# Shaping a minibinder against a DUF4911 protein

Our starting design is a 93-residue minibinder, and it rests two of its helices against a DUF4911 domain-containing protein from Sporomusaceae.

Target sequence: MSRRYKGTSRFANTARKYEQDSNDIDIKLKACDINLFIRLLEGYENIVMIIPLEPKEGLVKLRPSPDTGDDVREILKTLPIEFEILG

Starting design: GEEEEARLNARMAEILDRVRALQRELRRYFERVVRESGGSRRAKRRALREITRDFERLMRRLMREYPEVFREKPNFADHLRLSGRTFTRKLAQ

Structure prediction before any mutation:
């Protein structure tokens, strides 16, 4: 008899899936540019959360608010520093 | 080289400080206008026009004071203008 075939395991994966934000943007840039990168984005008052994943490697995640993803991407087109959007 | 890029980055940080300072001042001004006018649409529109002019004036001053930055980093002017429009749009909401 398979008692736990769907309950806890599927709920845990579903909860983790719902916590993911499909608007996240993963960025790679030179580590020495991270502070300026943050400064360039902080002026937009709560439009994006900046999450340093591996700062010494220049890896940063951008998490827009639910209604600011387009604004963040437009801002990225204007940045005066080099960076790469990861896949 | 690396030294020139570091100098340009420092200048851009200086410029951002000045822009952020103006934005804080303009937000306080706008909040006062809203409070004193009871949220009048006409008063808000007039204040937003004044805010736009103040930002344009700062932009002209910055371009005059930091010509090397805007020559070497032309996208930075686009960024600052977008920042001003975004700031104004959020105030109007």

The binder's first helix runs past the target's Asp33, Leu36, Arg39 and Leu40 and reaches Glu45. Its fourth helix lies against the target's Tyr44 and the stretch from Asp71 to Pro80, with a loop residue also touching Pro80.

Every structure and binding effect here is a computed estimate that experiments would have to confirm. We compare each mutant with the reference, meaning the best design so far, and all mutations are in the binder.

## Met12Phe and Phe76Met

Met12, in the first helix, touches the target's Leu36 and Pro80, while Phe76, in the fourth, touches Leu40 and Pro80. We swap their side chains. Predicted binding is greatly reduced, and the mutant finds no reliable placement. Both replacements are hydrophobic, so shape probably matters here, though we cannot say which is responsible.

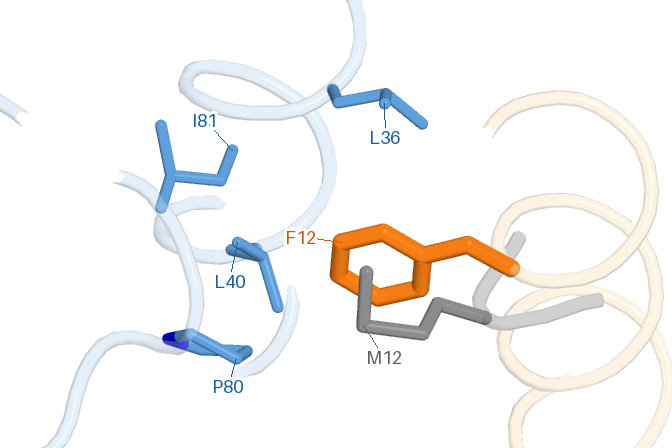
Met12Phe near the target's Leu36, Leu40 and Pro80, with the old side chain gray, the new one orange and target residues blue, as in all close-ups. Throughout, dashed lines are the polar contacts of just the one model drawn; the text counts only contacts that most of the models share.

## Phe76Leu

Now Phe76 alone changes, trading the ring that meets the target's Leu40 and Pro80 for a branched chain. Predicted binding is reduced. Leucine still touches Pro80 but loses Leu40, and hydrogen bonds from the binder's Ala13 and Lys73 disappear. It seems too short to span both target residues.

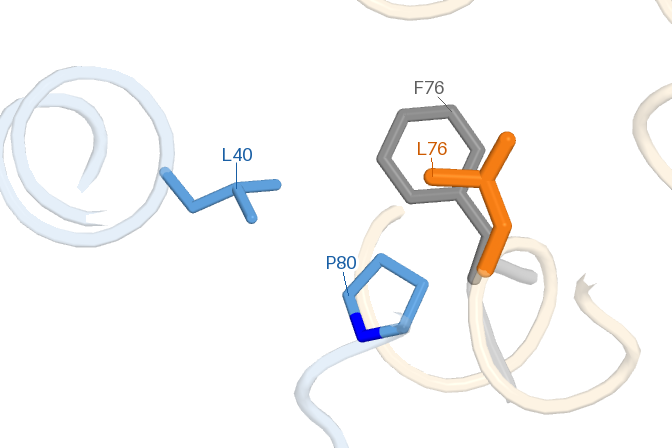
Phe76Leu beside the target's Leu40 and Pro80.

## Asp17Thr and Phe76Trp

Asp17, in the first helix, forms a salt bridge with the target's Arg39. It becomes threonine, while Phe76, over Leu40 and Pro80, becomes tryptophan. Together they sharply reduce predicted binding. Thr17 holds no lasting contact. Trp76 keeps both partners, but the binder's His79 loses its hydrogen bond to the Leu40 backbone. The larger ring may disturb its neighbors, although the missing salt bridge could also contribute.

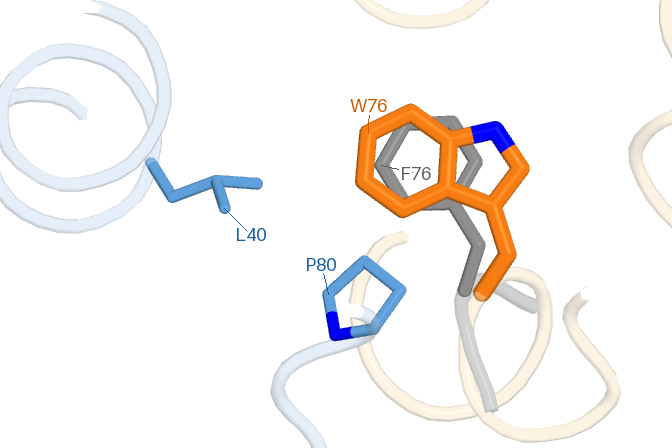
Phe76Trp with the target's Leu40 and Pro80.

## Asn9Lys and Met12Arg

Early in the first helix, Asn9 hydrogen-bonds to the target's Asp33 and touches Leu36, and Met12 lies against Leu36 and Pro80. Both become long and positively charged. The result is a large reduction in predicted binding, with no trustworthy arrangement of the complex. Lysine might suit Asp33, but arginine plausibly pays heavily for bringing charge to a nonpolar patch.

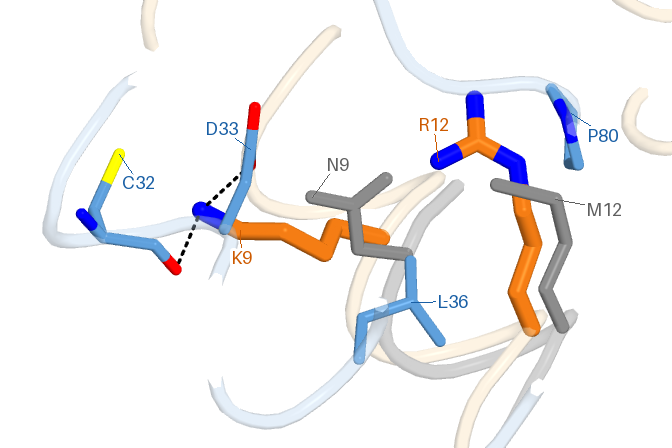
Asn9Lys and Met12Arg near the target's Asp33, Leu36 and Pro80.

## Leu16Trp and His79Val

Leu16, in the first helix, leans on the target's Arg39 and Leu40. His79, in the fourth, both touches and hydrogen-bonds to Leu40, Tyr44 and Thr78. With tryptophan and valine in their places, predicted binding is much reduced and the binder's position becomes uncertain. Valine cannot make side-chain hydrogen bonds, and tryptophan may be too bulky, so either could be the cause.

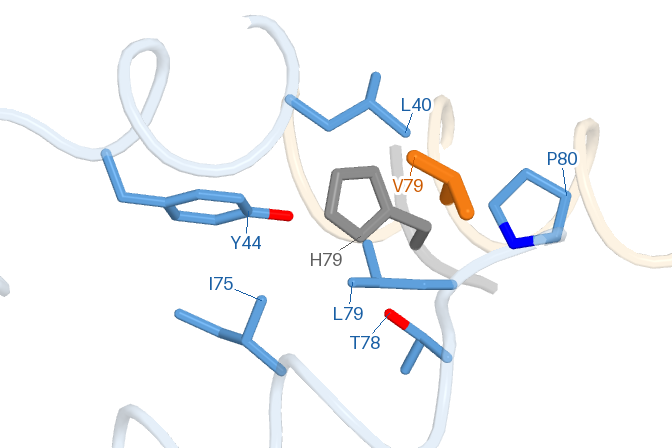
His79Val among the target's Leu40, Tyr44 and Thr78.

## Ala13Leu and His79Asp

Ala13, in the first helix, meets the target's Arg39 through a backbone hydrogen bond. It becomes leucine, and His79, between Leu40, Tyr44 and Thr78, becomes aspartate. Predicted binding is improved, and this mutant becomes the reference.

Leu13 lies against Leu36 and Arg39. Asp79 gives up Leu40 but still hydrogen-bonds to Tyr44 and touches Thr78, while the binder's Lys90 gains a bond to the Glu45 backbone. The pair probably succeeds by covering more nonpolar surface while keeping a polar partner for Tyr44.

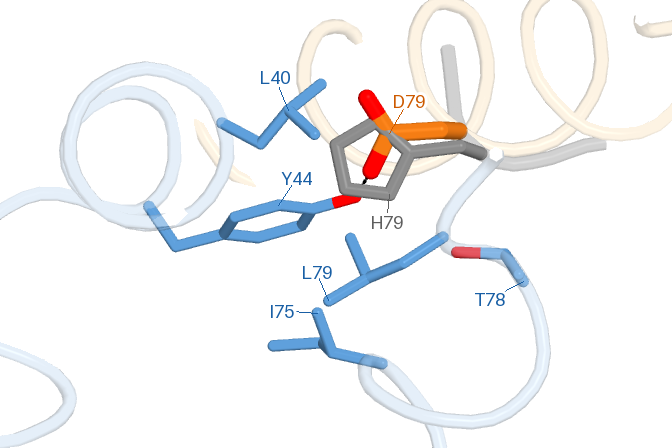
His79Asp with the target's Leu40, Tyr44 and Thr78.

## Met12Lys and Leu13Ile

These neighbors share the target's Leu36, with Met12 also reaching Pro80 and Leu13 reaching Arg39. Changing them to lysine and isoleucine reduces predicted binding severely, leaving no dependable model of the complex. Charge at position 12 is again a suspect, though isoleucine, which branches close to the backbone, may also fit poorly.

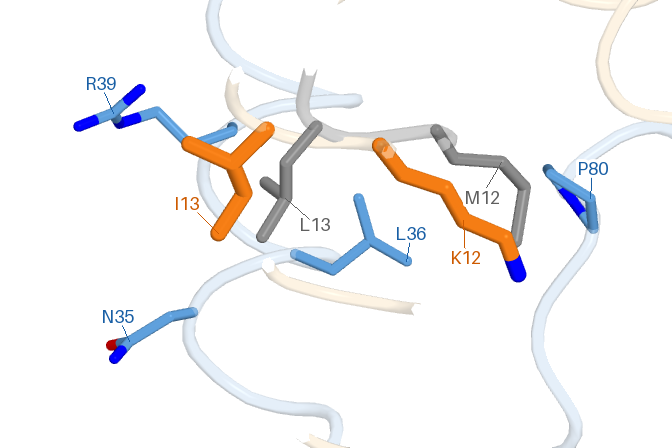
Met12Lys and Leu13Ile near the target's Leu36, Arg39 and Pro80.

## Asn9Asp

Asn9 hydrogen-bonds to the target's Asp33 and touches Leu36. Aspartate has almost the same shape but carries a charge. Here predicted binding is reduced. The Leu36 contact survives, but the hydrogen bond gives way to two negative groups sitting close together, which probably repel.

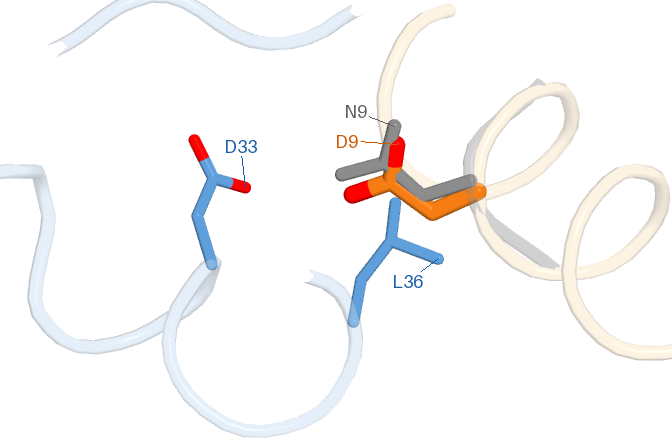
Asn9Asp beside the target's Asp33 and Leu36.

## Leu16Asp and Asn75Ile

Leu16 rests against the target's Arg39 and Leu40, whereas Asn75, in the fourth helix, only grazes Lys77, Thr78 and Leu79. We make the first acidic and the second hydrophobic. This pair improves predicted binding, and we carry both forward.

Asp16 forms a salt bridge with Arg39 while still touching Leu40, and Ile75 settles against Thr78 and Pro80. The binder's Arg20 and Lys73 lose hydrogen bonds to the target backbone, but the new charge pairing and packing apparently outweigh that. We cannot divide the credit between them.

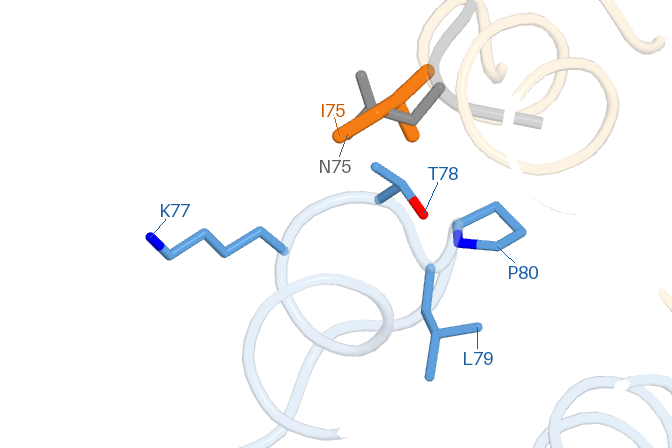
Asn75Ile alongside the target's Lys77, Thr78, Leu79 and Pro80.

## Asn9Thr and Phe76His

Threonine replaces Asn9, the partner of the target's Asp33 and Leu36, and histidine replaces Phe76, which covers Leu40 and Pro80. Predicted binding is greatly reduced, and no convincing placement emerges. Threonine may fall short of Asp33, and histidine's smaller, more polar ring may suit the hydrophobic patch poorly.

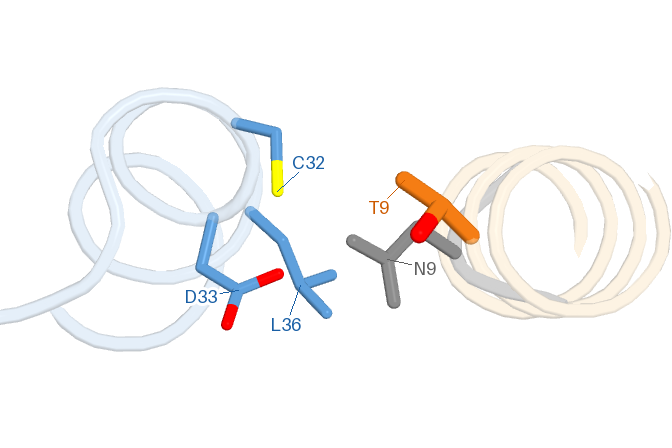
Asn9Thr near the target's Asp33 and Leu36, with the mutant overlaid on the earlier design's pose.

## Met12Ala and Asp17Glu

Met12, against the target's Leu36 and Pro80, shrinks to alanine, and Asp17, paired with Arg39, lengthens to glutamate. We see a steep reduction in predicted binding, with the binder's location unresolved. Since glutamate keeps the charge, the loss of methionine's packing is the likelier explanation, though it is not tested separately.

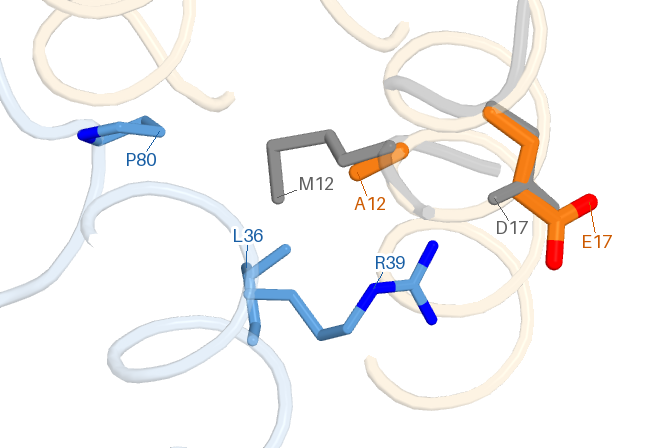
Met12Ala and Asp17Glu near the target's Leu36, Arg39 and Pro80, with the mutant overlaid on the earlier design's pose.

## Leu13Pro and Asp79Leu

Leu13 touches the target's Leu36 and Arg39, and in the current reference Asp79 hydrogen-bonds to Tyr44 and Thr78. They become proline and leucine. Predicted binding is again far reduced, and the complex cannot be modelled reliably. Proline tends to break helices, and leucine removes the polar side chain facing Tyr44, so both are plausible causes.

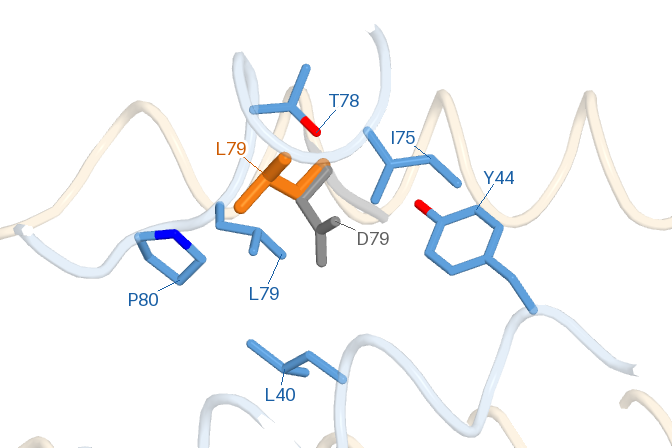
Asp79Leu among the target's Leu40, Tyr44 and Thr78, with the mutant overlaid on the earlier design's pose.

## Lys73Ile

Lys73 sits in a binder loop and lies against the target's Pro80. Putting isoleucine there reduces predicted binding by a wide margin. Ile73 still touches Pro80. Elsewhere, the binder's Asp79 and Lys90 lose hydrogen bonds to Thr78 and Glu45, while Arg20 and Arg89 gain polar contacts. These mixed changes do not explain so large an effect.

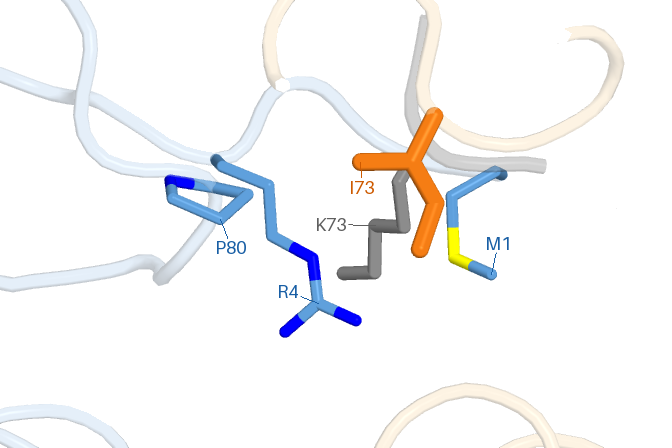
Lys73Ile with the target's Met1, Arg4 and Pro80.

## Met12Pro and Leu13Lys

We return to the pair covering the target's Leu36, Pro80 and Arg39, and substitute proline and lysine. A large reduction in predicted binding follows, with no settled position for the binder. Proline may distort the first helix, and lysine would bring a positive charge close to Arg39.

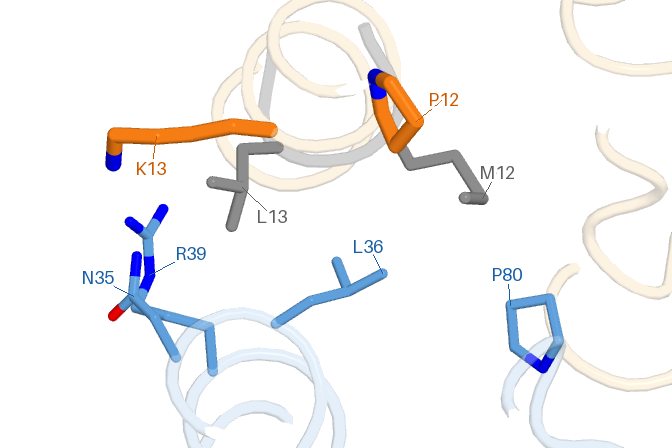
Met12Pro and Leu13Lys near the target's Leu36, Arg39 and Pro80, with the mutant overlaid on the earlier design's pose.

## Ser83Leu

Ser83, in the fourth helix, touches the target's Tyr44 and makes a backbone hydrogen bond with it. With leucine here, predicted binding is improved, giving us a new reference.

Leu83 keeps both interactions and extends to Gly43. Nearby, the binder's Arg20 gains a salt bridge to Glu42 and a bond to the Arg39 backbone, and Gln23 bonds to the Gly43 backbone. Glycine leaves room at the surface, and leucine probably fills space that serine could not.

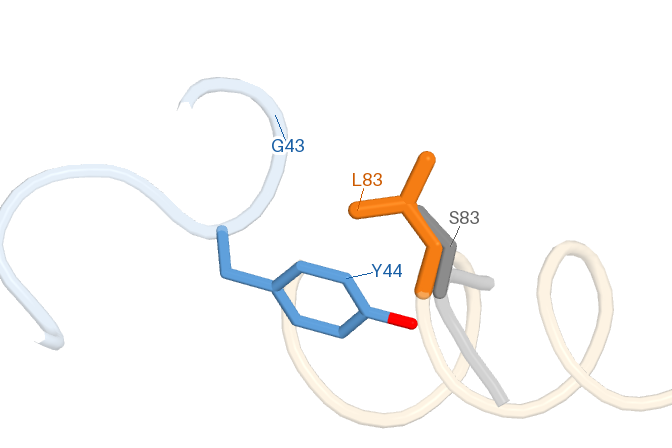
Ser83Leu against the target's Gly43 and Tyr44.

## Asp17Tyr and Thr86Phe

Asp17 pairs with the target's Arg39, and Thr86, further along the fourth helix, touches only Tyr44. Both become aromatic. The mutant shows improved predicted binding and takes over as the reference.

Tyr17 makes no persistent contact, but Phe86 reaches Tyr44, Ile47, Asp71 and Ile75 of the target. The binder's Arg89 gains a salt bridge to Asp71, while Lys90 loses its bonds to the target backbone. The ring's broad packing is the likely benefit, although neither mutation is tested alone. Asp16 may make the lost salt bridge dispensable.

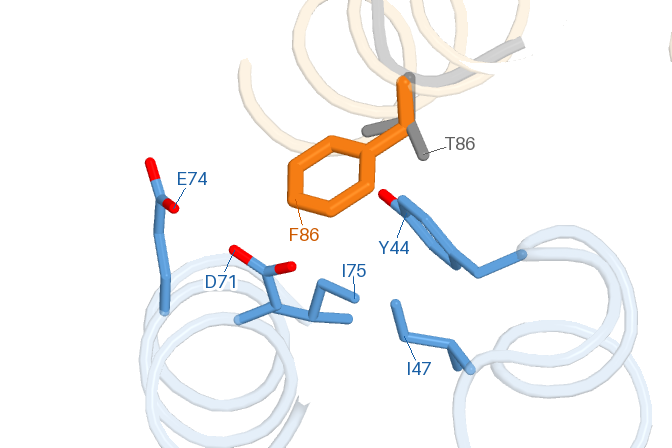
Thr86Phe among the target's Tyr44, Ile47, Asp71 and Ile75.

## Asp16Gly and Leu82Ile

Asp16 engages the target's Arg39 and Leu40, while Leu82, in the fourth helix, rests on Glu74 and Ile75. They become glycine and isoleucine. Predicted binding is heavily reduced.

The binder shifts, so that Gly16 merely brushes Thr78, Ile82 only skims Leu36 and Arg39, and Phe86 loses Asp71 and Ile75. Glycine removes the salt bridge and may loosen the helix, though isoleucine's different shape could also contribute.

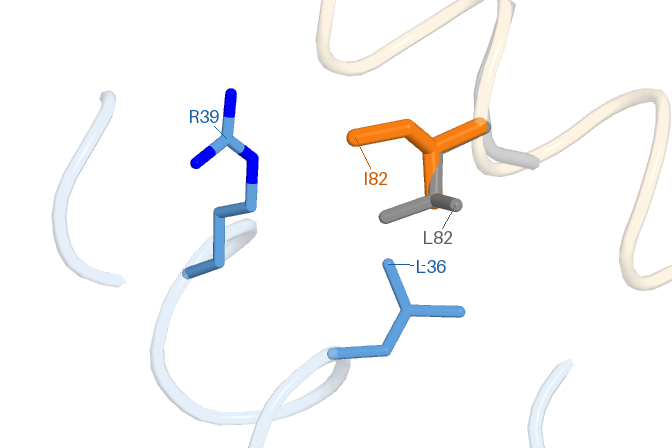
Leu82Ile near the target's Leu36 and Arg39, with the old binder overlaid on the new pose.

## Glu5Asp

Glu5, near the start of the first helix, makes only glancing contact with the target's Lys30. Shortening it to aspartate leaves predicted binding essentially unchanged, so the reference stays. Asp5 does form a salt bridge with Lys30, but at the edge of the interface, where water competes, such a pair probably adds little.

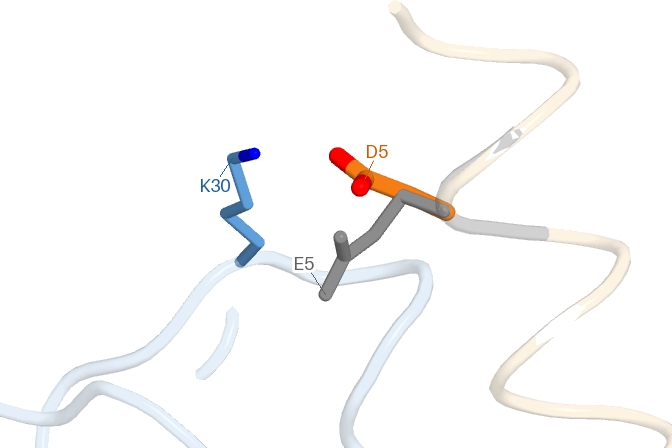
Glu5Asp beside the target's Lys30.

## Glu5Gln and Phe76Tyr

Glu5, at the fringe near the target's Lys30, loses its charge, and Phe76, over Leu40 and Pro80, gains a hydroxyl. Predicted binding is about the same, and we keep neither mutation. Gln5 has no stable partner. Tyr76 retains both contacts, though the binder's Asp16 slips off Leu40. Tyrosine seems to be tolerated because it preserves phenylalanine's six-membered ring.

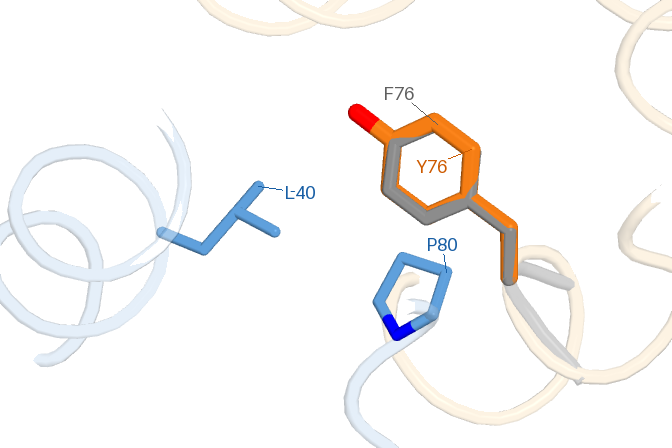
Phe76Tyr with the target's Leu40 and Pro80.

## What this target wants

The best design overall is the Asp17Tyr and Thr86Phe mutant, which also carries Ala13Leu, His79Asp, Leu16Asp, Asn75Ile and Ser83Leu. Its predicted binding is greatly improved over the start, and its interface is modelled with confidence.

Final design: GEEEEARLNARMLEIDYRVRALQRELRRYFERVVRESGGSRRAKRRALREITRDFERLMRRLMREYPEVFREKPIFADDLRLLGRFFTRKLAQ

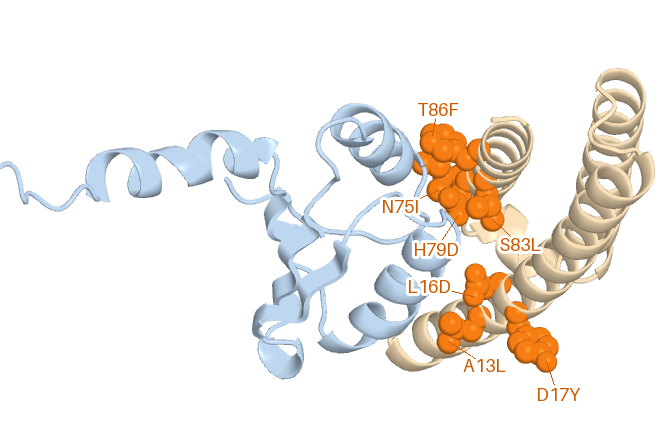
The final complex, with the target pale blue, the binder pale orange and side chains that differ from the start as orange spheres.

The predictions favor hydrophobic cover for the target's Leu36, Leu40 and Pro80, supplied by the binder's Met12, Leu13, Ile75 and a phenylalanine or tyrosine at 76. Every mutant that replaces Met12 fares badly, though each carries a second mutation. Along the fourth helix, they favor Leu83 over the target's Gly43 and Tyr44, and Phe86 between its Tyr44, Ile47 and Ile75, with Leu82 kept alongside.

Polar positions need matching partners: neutral Asn9 for the target's Asp33, acidic Asp16 for Arg39, and a hydrogen-bonding residue such as Asp79 for Tyr44. The binder's Arg27 and Arg89 add salt bridges to Glu45 and Asp71, while position 5 appears to matter little.

The predictions argue against a negative charge facing Asp33, leucine at 76 and isoleucine in place of Lys73. Less directly, they discourage charge at 12, a nonpolar side chain at 79, and proline or glycine within the first helix's binding face.